# Side-chain choices in a minibinder against a ChsH2 zinc ribbon protein

Target sequence: MELTVFRCTQCGTTLFPARYLCPHCGADQWAATPAGPGTVEETTVVRHRVGAQGAGDAHLASVRTAAGPVVVARLDQALQPGDIVTLALDDAMRVLAHPHAGA

Starting binder sequence: YNIFDEFIEELRKLMPKLFEDFKTIVENVMKNRGDKELLKDAIKLIRMLRKQGNATPKQEKEMIQELMN

Backbone model:
């Protein structure tokens, strides 16, 4: 499911994830807006040294979305700074990034 | 009180899967304090969380200093 971000209808502050109150103006009225494609800015890895077989490392990126917010996304493929991605949100509030080229 | 605990509580509510990743990366650094690659990876995640708005620049600096000590 494509990621949406949230714009405060009173002051225009756009953020992810959703908040009850806008941190800039205190309003509680939000418009959901598609995040759009994003650009990978920085990547890191969370390593798993001990655990069950198959508990792999988590690869994460900060992604600047076309809608404005920077989000932290999990990568399922090797990506590098500058890569263009599409963003999705799963049922557990995890942001996922996939290569935008679709091919 | 520990600044990590305050930060972790807010992140846990908003982004539970990301919270688990953050907890893991911090624990790895704390258990392996000589490992420079683990520290580098953790510093990057903290900056990424600041860019998403989960931490202020001051909180980012304080968390990094704590990990480096």
């Amino acid at each position: 499911m494509e990621l949406t971000v949230f714009r405060c209808t009173q002051c225009g502050t756009t953020l992810f994830p959703a908040r009850y109150l806008c941190p800039h103006c205190g309003a509680d009225q939000w418009a959901a807006t598609p995040a759009g494609p994003g650009t990978v800015e920085e990547t890191t890895v969370v390593r798993h040294r001990v655990g069950a077989q198959g508990a792999g490392d988590a690869h994460l990126a900060s992604v600047r979305t076309a809608a404005g917010p920077v989000v932290v996304a999990r990568l399922d493929q090797a990506l590098q700074p500058g890569d263009i991605v599409t963003l999705a949100l799963d049922d557990a509030m995890r942001v996922l990034a996939h290569p935008h080229a679709g091919a | 009180y520990n600044i990590f605990d305050e930060f972790i509580e807010e992140l846990r509510k908003l982004m539970p899967k990301l919270f688990e990743d953050f907890k893991t990366i911090v624990e790895n650094v704390m258990k392996n304090r000589g490992d420079k690659e683990l520290l580098k990876d953790a510093i990057k995640l903290i900056r990424m969380l600041r860019k998403q708005g989960n931490a202020t620049p001051k909180q980012e600096k304080e968390m990094i200093q704590e990990l480096m000590n």

The target is a ChsH2 rubredoxin-like zinc ribbon domain-containing protein from Burkholderiaceae, or possibly one domain of it. The site includes a strand surface formed by target T44, V46, L60, V70 and V72, along with loop residues F16 and P17 and the charged R19, E42, R47 and R94. The 69-residue binder meets it mainly through helices 2 and 3.

All structures and binding effects described here are computed, and none are measured. Each mutant is compared with the parent, meaning the best design so far.

## L to Y at position 18

How does a tyrosine fare here in helix 2? The mutant is a poorer predicted binder. Binder L18 rests against target V72. Y18 keeps that contact, hydrogen bonds to the V72 backbone and reaches target R94, but binder L14 loses target P17 and binder D21 loses target L60. The larger ring may make its contacts at the expense of its neighbors.

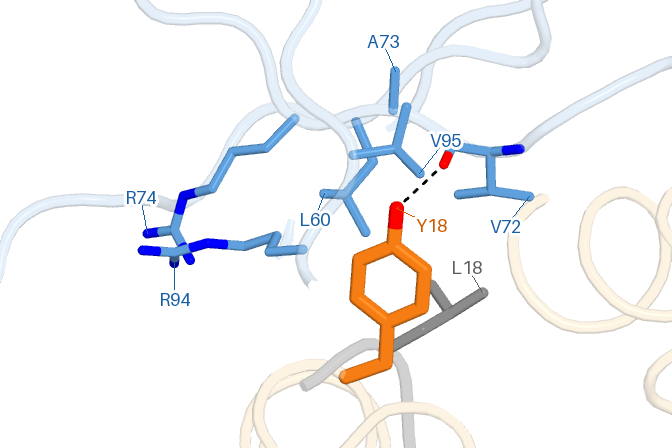
L to Y at position 18, with the old side chain in gray, the new one in orange, and target residues including L60, V72 and R94 in blue. In every panel, a dashed line is a polar contact in that particular model; the description keeps to bonds found in a majority of the models.

## L to K at position 49

What follows when this helix 3 leucine becomes charged? The mutation is computed to be strongly unfavorable. Binder L49 only grazes target V72, whereas K49 lies against it. Binder K51 trades target V70 for a salt bridge with target E42, and binder L14 loses target P17. A likely cost is placing a charge beside a nonpolar valine.

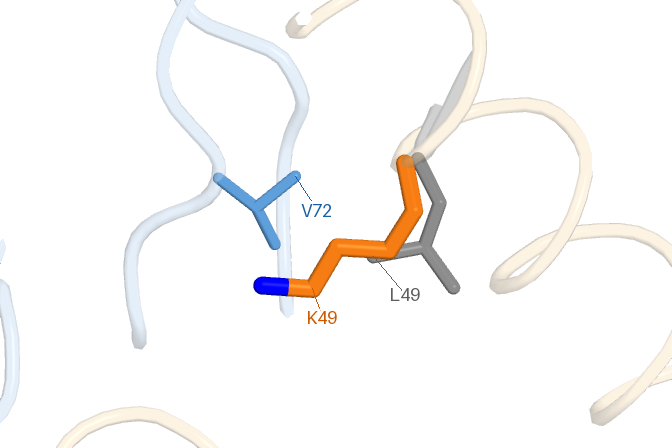
L to K at position 49, beside target V72.

## M to Y at position 48

What does an aromatic ring do here in helix 3? Predicted binding is about the same, and the parent stays. Binder M48 touches target T44, L60, A61, S62 and V72. Y48 gives up L60 and V72 for target E42 and T43, including a hydrogen bond to the T43 backbone, while binder L45 loses target T44. Gains and losses appear to cancel.

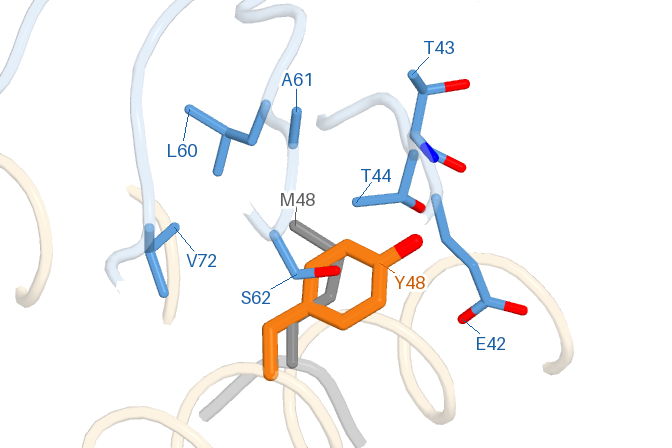
M to Y at position 48, with target E42, T43, T44, L60 and V72.

## N to Q at position 28, Q to I at position 52, G to Q at position 53

How do these mutations in helix 2, helix 3 and the following loop add up? Together they are predicted to destabilize the complex. Binder Q28 preserves the hydrogen bond to the target R47 backbone, and the backbone of binder Q53 gains one to target R19. Binder I52 still touches target V72 but loses target V71 and the bond to the V72 backbone, which a hydrocarbon side chain cannot make. That loss may matter, though no mutation is tested alone.

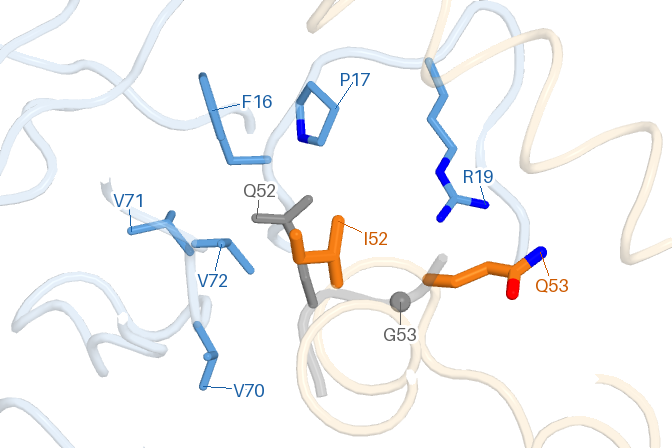
Q to I at position 52 and G to Q at position 53, with target R19, V71 and V72.

## D to L at position 41

What happens when this helix 3 acid turns nonpolar? The mutant is expected to be a much weaker binder. Binder D41 makes a backbone hydrogen bond to target T44 and a salt bridge with target R47. With leucine, the binder cannot be placed reliably, so its contacts are unknown. A hydrophobic group plausibly suits this polar spot poorly.

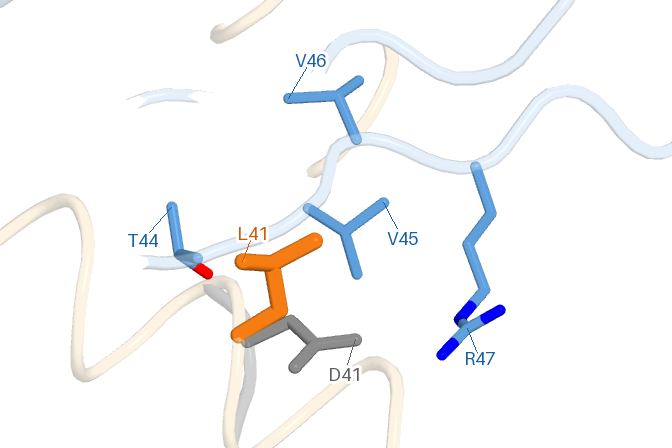
D to L at position 41, with the mutant overlaid on the parent's pose near target T44, V45, V46 and R47.

## M to W at position 48

How does the largest aromatic side chain compare with methionine? It is computed to be unfavorable. Binder W48 keeps the methionine's partners, adds target E42 and T43, and hydrogen bonds to E42. Binder L45 loses target T44, but that also happens with tyrosine at no net cost. The bond from binder D41 to target T44 changes form too, suggesting that the extra bulk shifts the local fit.

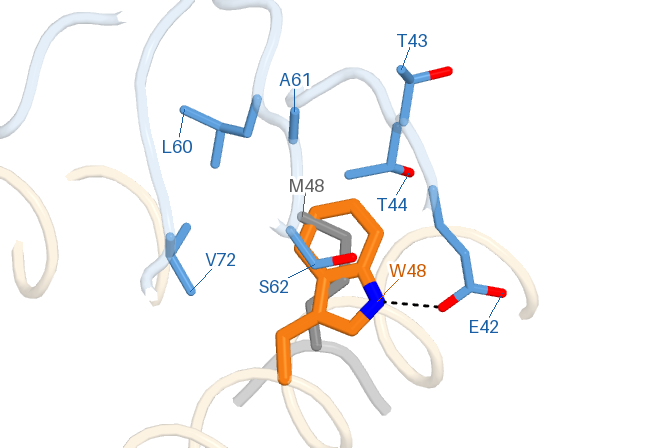
M to W at position 48, with target E42, T44, L60 and V72.

## N to L at position 54

What does leucine do in the loop after helix 3? It is predicted to stabilize the complex, and this mutant becomes the parent. Binder N54 hardly reaches target R19, while L54 settles against target P17, whose nonpolar ring probably suits it. Binder Q52 gains a hydrogen bond to the target F16 backbone and shifts its packing from target V72 to V70. Binder K51 also pairs with target E42.

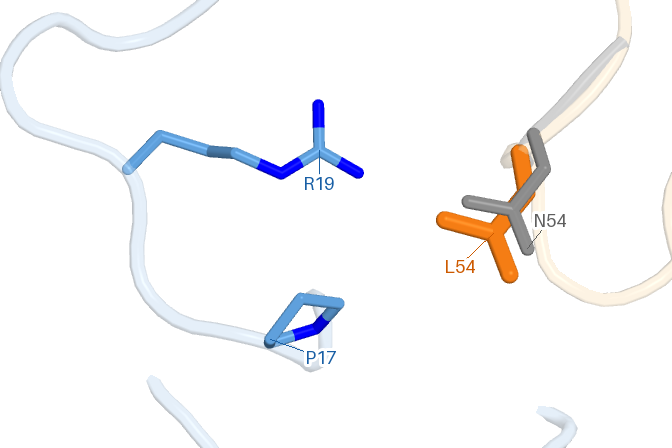
N to L at position 54, with target P17 and R19.

## F to A at position 19

What comes of removing a ring from helix 2? The result is a better predicted binder, so A19 is carried forward. Neither side chain has a lasting contact with the target, and binder D35 loses its salt bridge to target R49. The contacts do not explain the gain.

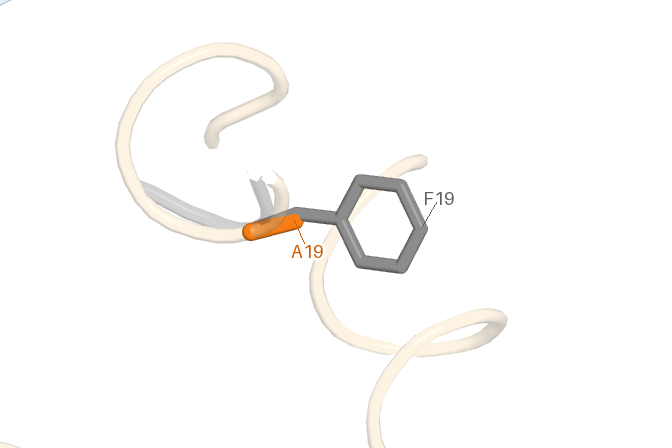
F to A at position 19, with no target residue near enough to draw.

## L to I at position 18, M to V at position 48, Q to F at position 52

How does this nonpolar trio fare across helices 2 and 3? It is computed to be highly unfavorable. Binder I18 adds target L60, while the shorter V48 loses target T44 and L60. Binder F52 touches target F16 and P17 but cannot make glutamine's hydrogen bonds to the target F16 and V72 backbones. Binder M15 also leaves target F16 and M93. Any of these changes could contribute.

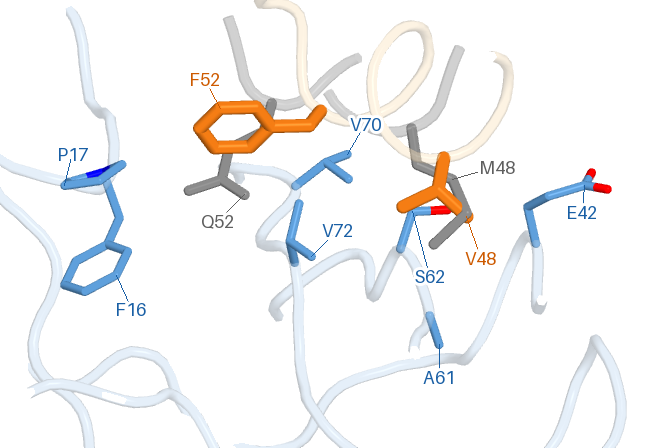
M to V at position 48 and Q to F at position 52, with target F16, P17, S62 and V72.

## Y to S at position 1, K to G at position 17, D to E at position 41

What is the effect of two smaller residues and a longer acid? The mutant is expected to be a stronger binder, and all three mutations enter the parent. Binder position 1 has no persistent target contact either way. In helix 2, G17 replaces lysine's packing against target A92 and R94 with a backbone hydrogen bond to R94.

Binder E41 keeps the backbone bond to target T44, touches target V45 and forms the salt bridge with target R47 that D41 no longer makes in the parent. Its longer reach may help, but the gain belongs to the set.

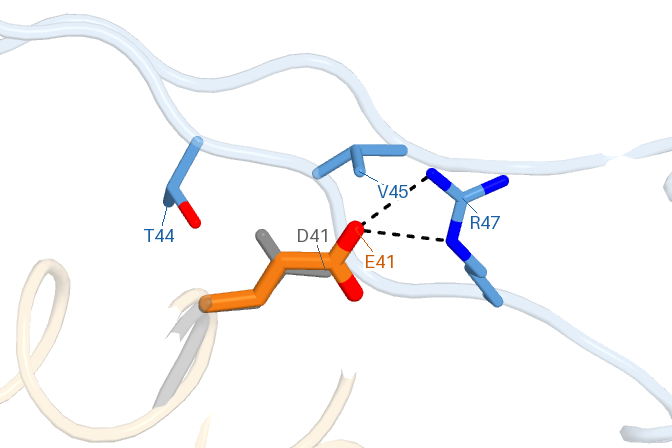
D to E at position 41, with target T44, V45 and R47.

## K to E at position 44

Does reversing this helix 3 charge matter? The computed effect is roughly neutral, and K44 stays. Binder K44 touches target T44 and hydrogen bonds to the target T43 backbone. Binder E44 instead sits near the like-charged target E42, which loses its bridge to binder R47. A new bridge from binder K51 to target E41 may compensate, although K51 also nears the positive target R64.

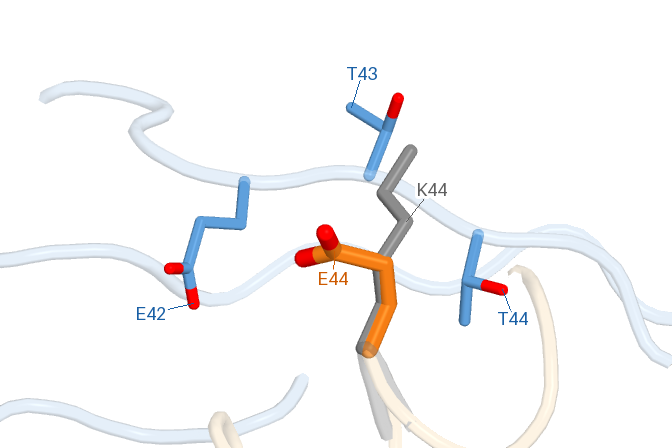
K to E at position 44, with target E42, T43 and T44.

## G to D at position 17

What does an acid do here in helix 2? Expected binding hardly moves, so the parent keeps glycine. Binder D17 loses the backbone bond to target R94 but lies against that residue and pairs with target R74. Binder D21 switches its salt bridge from R94 to R74. This looks like an exchange of comparable interactions.

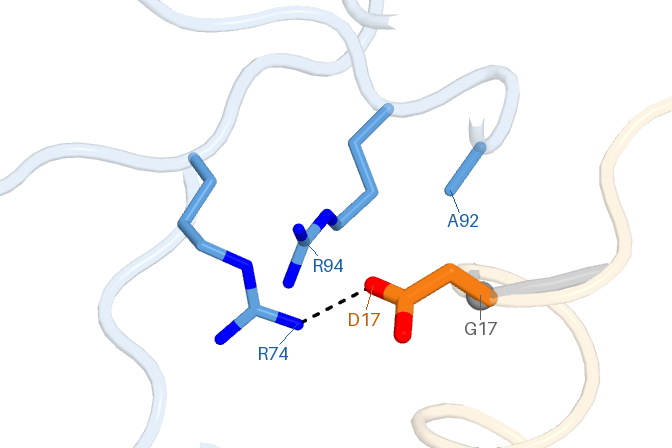
G to D at position 17, with target R74, A92 and R94.

## K to M at position 51

How does an uncharged chain of similar length fare in helix 3? It gives a comparable predicted binder and is not kept. Binder M51 retains lysine's contact with target V70 but loses the salt bridge to target E42. The bridge may be worth little, as is common when charges can interact with water instead.

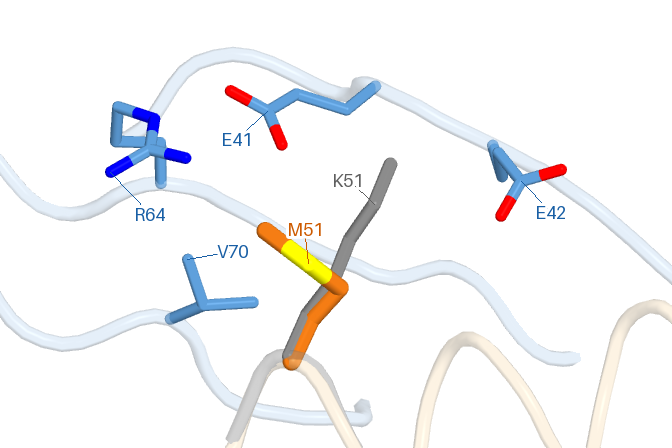
K to M at position 51, with target E41, E42, R64 and V70.

## D to W at position 21, E to I at position 41, Q to F at position 52

What if three polar helix residues become hydrophobic? The combination is predicted to destabilize the complex severely. In the parent, binder D21 and E41 pair with target R94 and R47, and binder Q52 bonds to the target backbone. No dependable bound arrangement emerges for the mutant. The outcome fits earlier losses with nonpolar residues at 41 and 52, without singling out either.

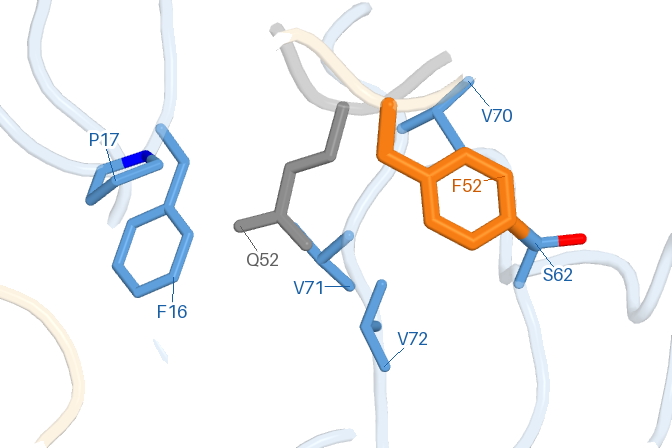
Q to F at position 52, with target F16, P17, V70, V71 and V72.

## R to N at position 47

What follows from a short amide here in helix 3? Computed binding is essentially unchanged, and the parent stands. Binder R47 pairs with target E42, whereas N47 has no regular partner. Binder K51 also loses its bridge to E42, but binder K44 forms one, suggesting that nearby positive residues can cover for each other.

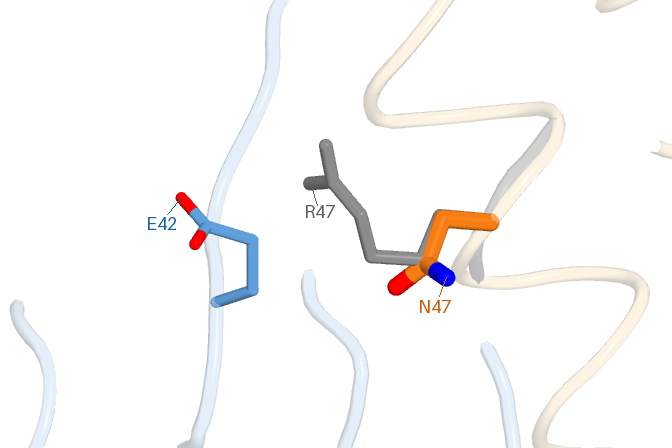
R to N at position 47, with target E42.

## L to E at position 14, G to D at position 17, T to E at position 24

How do three added acids in helices 1 and 2 fare? The mutant is expected to bind about as well as the parent, which is retained. Binder E14 keeps target P17 and gains a salt bridge with target R19, while binder E24 keeps target V46. Binder D17 and D21 again pair with target R74, giving up the parent's bonds to target R94. The cost of stripping water from the acids may offset the new pairs.

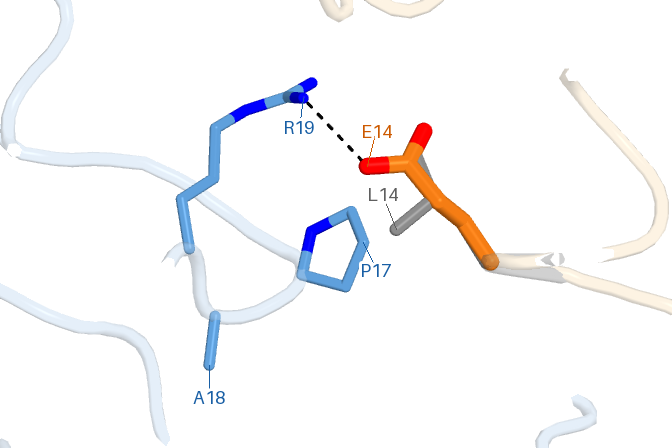
L to E at position 14, with target P17, A18 and R19.

## M to Q at position 48

What does a polar side chain of methionine's size do? The mutation is computed to be about neutral, and M48 remains. Binder Q48 loses packing against target L60, A61 and V72 but hydrogen bonds to target T44 and the target E42 backbone. Binder E41 loses its bond to target T44 and its bridge to target R47, while gaining a bond to the target V45 backbone. The new hydrogen bonds seem to balance the losses.

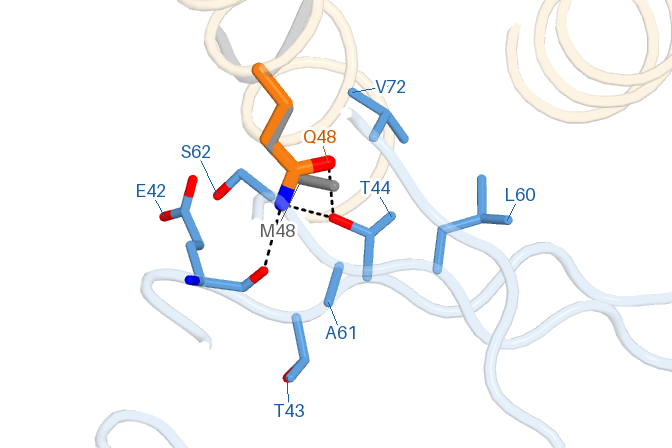
M to Q at position 48, with target E42, T44, L60, S62 and V72.

## The resulting design

The best design combines Y to S at position 1, K to G at position 17, F to A at position 19, D to E at position 41 and N to L at position 54. It is a far better predicted binder than the start, and its interface is modelled with confidence.

Final binder sequence: SNIFDEFIEELRKLMPGLAEDFKTIVENVMKNRGDKELLKEAIKLIRMLRKQGLATPKQEKEMIQELMN

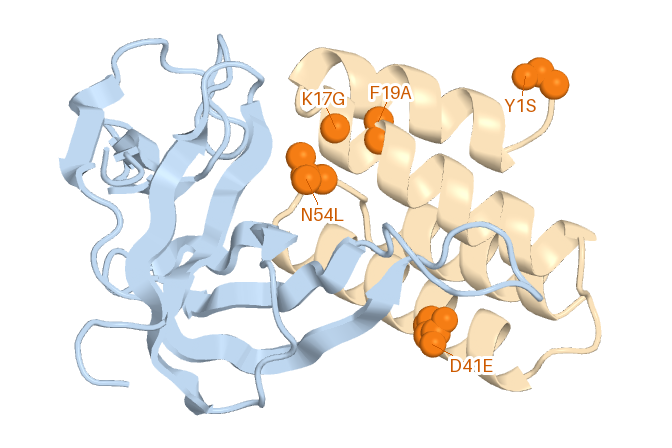
The whole final complex, with the target in pale blue, the binder in pale orange and side chains that differ from the start as orange spheres.

## What this target wants from a binder

The predictions favor nonpolar packing combined with hydrogen bonds to the target's backbone. Binder L18, I25, L45 and M48 cover the strands around target V46, L60 and V72, while binder M15 and L54 meet target P17. Leucine is preferred to asparagine at 54, and alanine to phenylalanine at 19, the latter for no evident reason.

The favored polar residues are an acid at binder position 41, beside target T44 and R47, and glutamine at 52, bonding to the target F16 and V72 backbones. The evidence for Q52 comes only from combined mutations. Binder position 48 accepts methionine, tyrosine or glutamine, and the charge changes tried at 44, 47 and 51 make little predicted difference, as do added acids at 14, 17 and 24.

The predictions argue against lysine at binder position 49, tyrosine at 18, tryptophan at 48, and hydrophobic replacements at 41 and probably 52.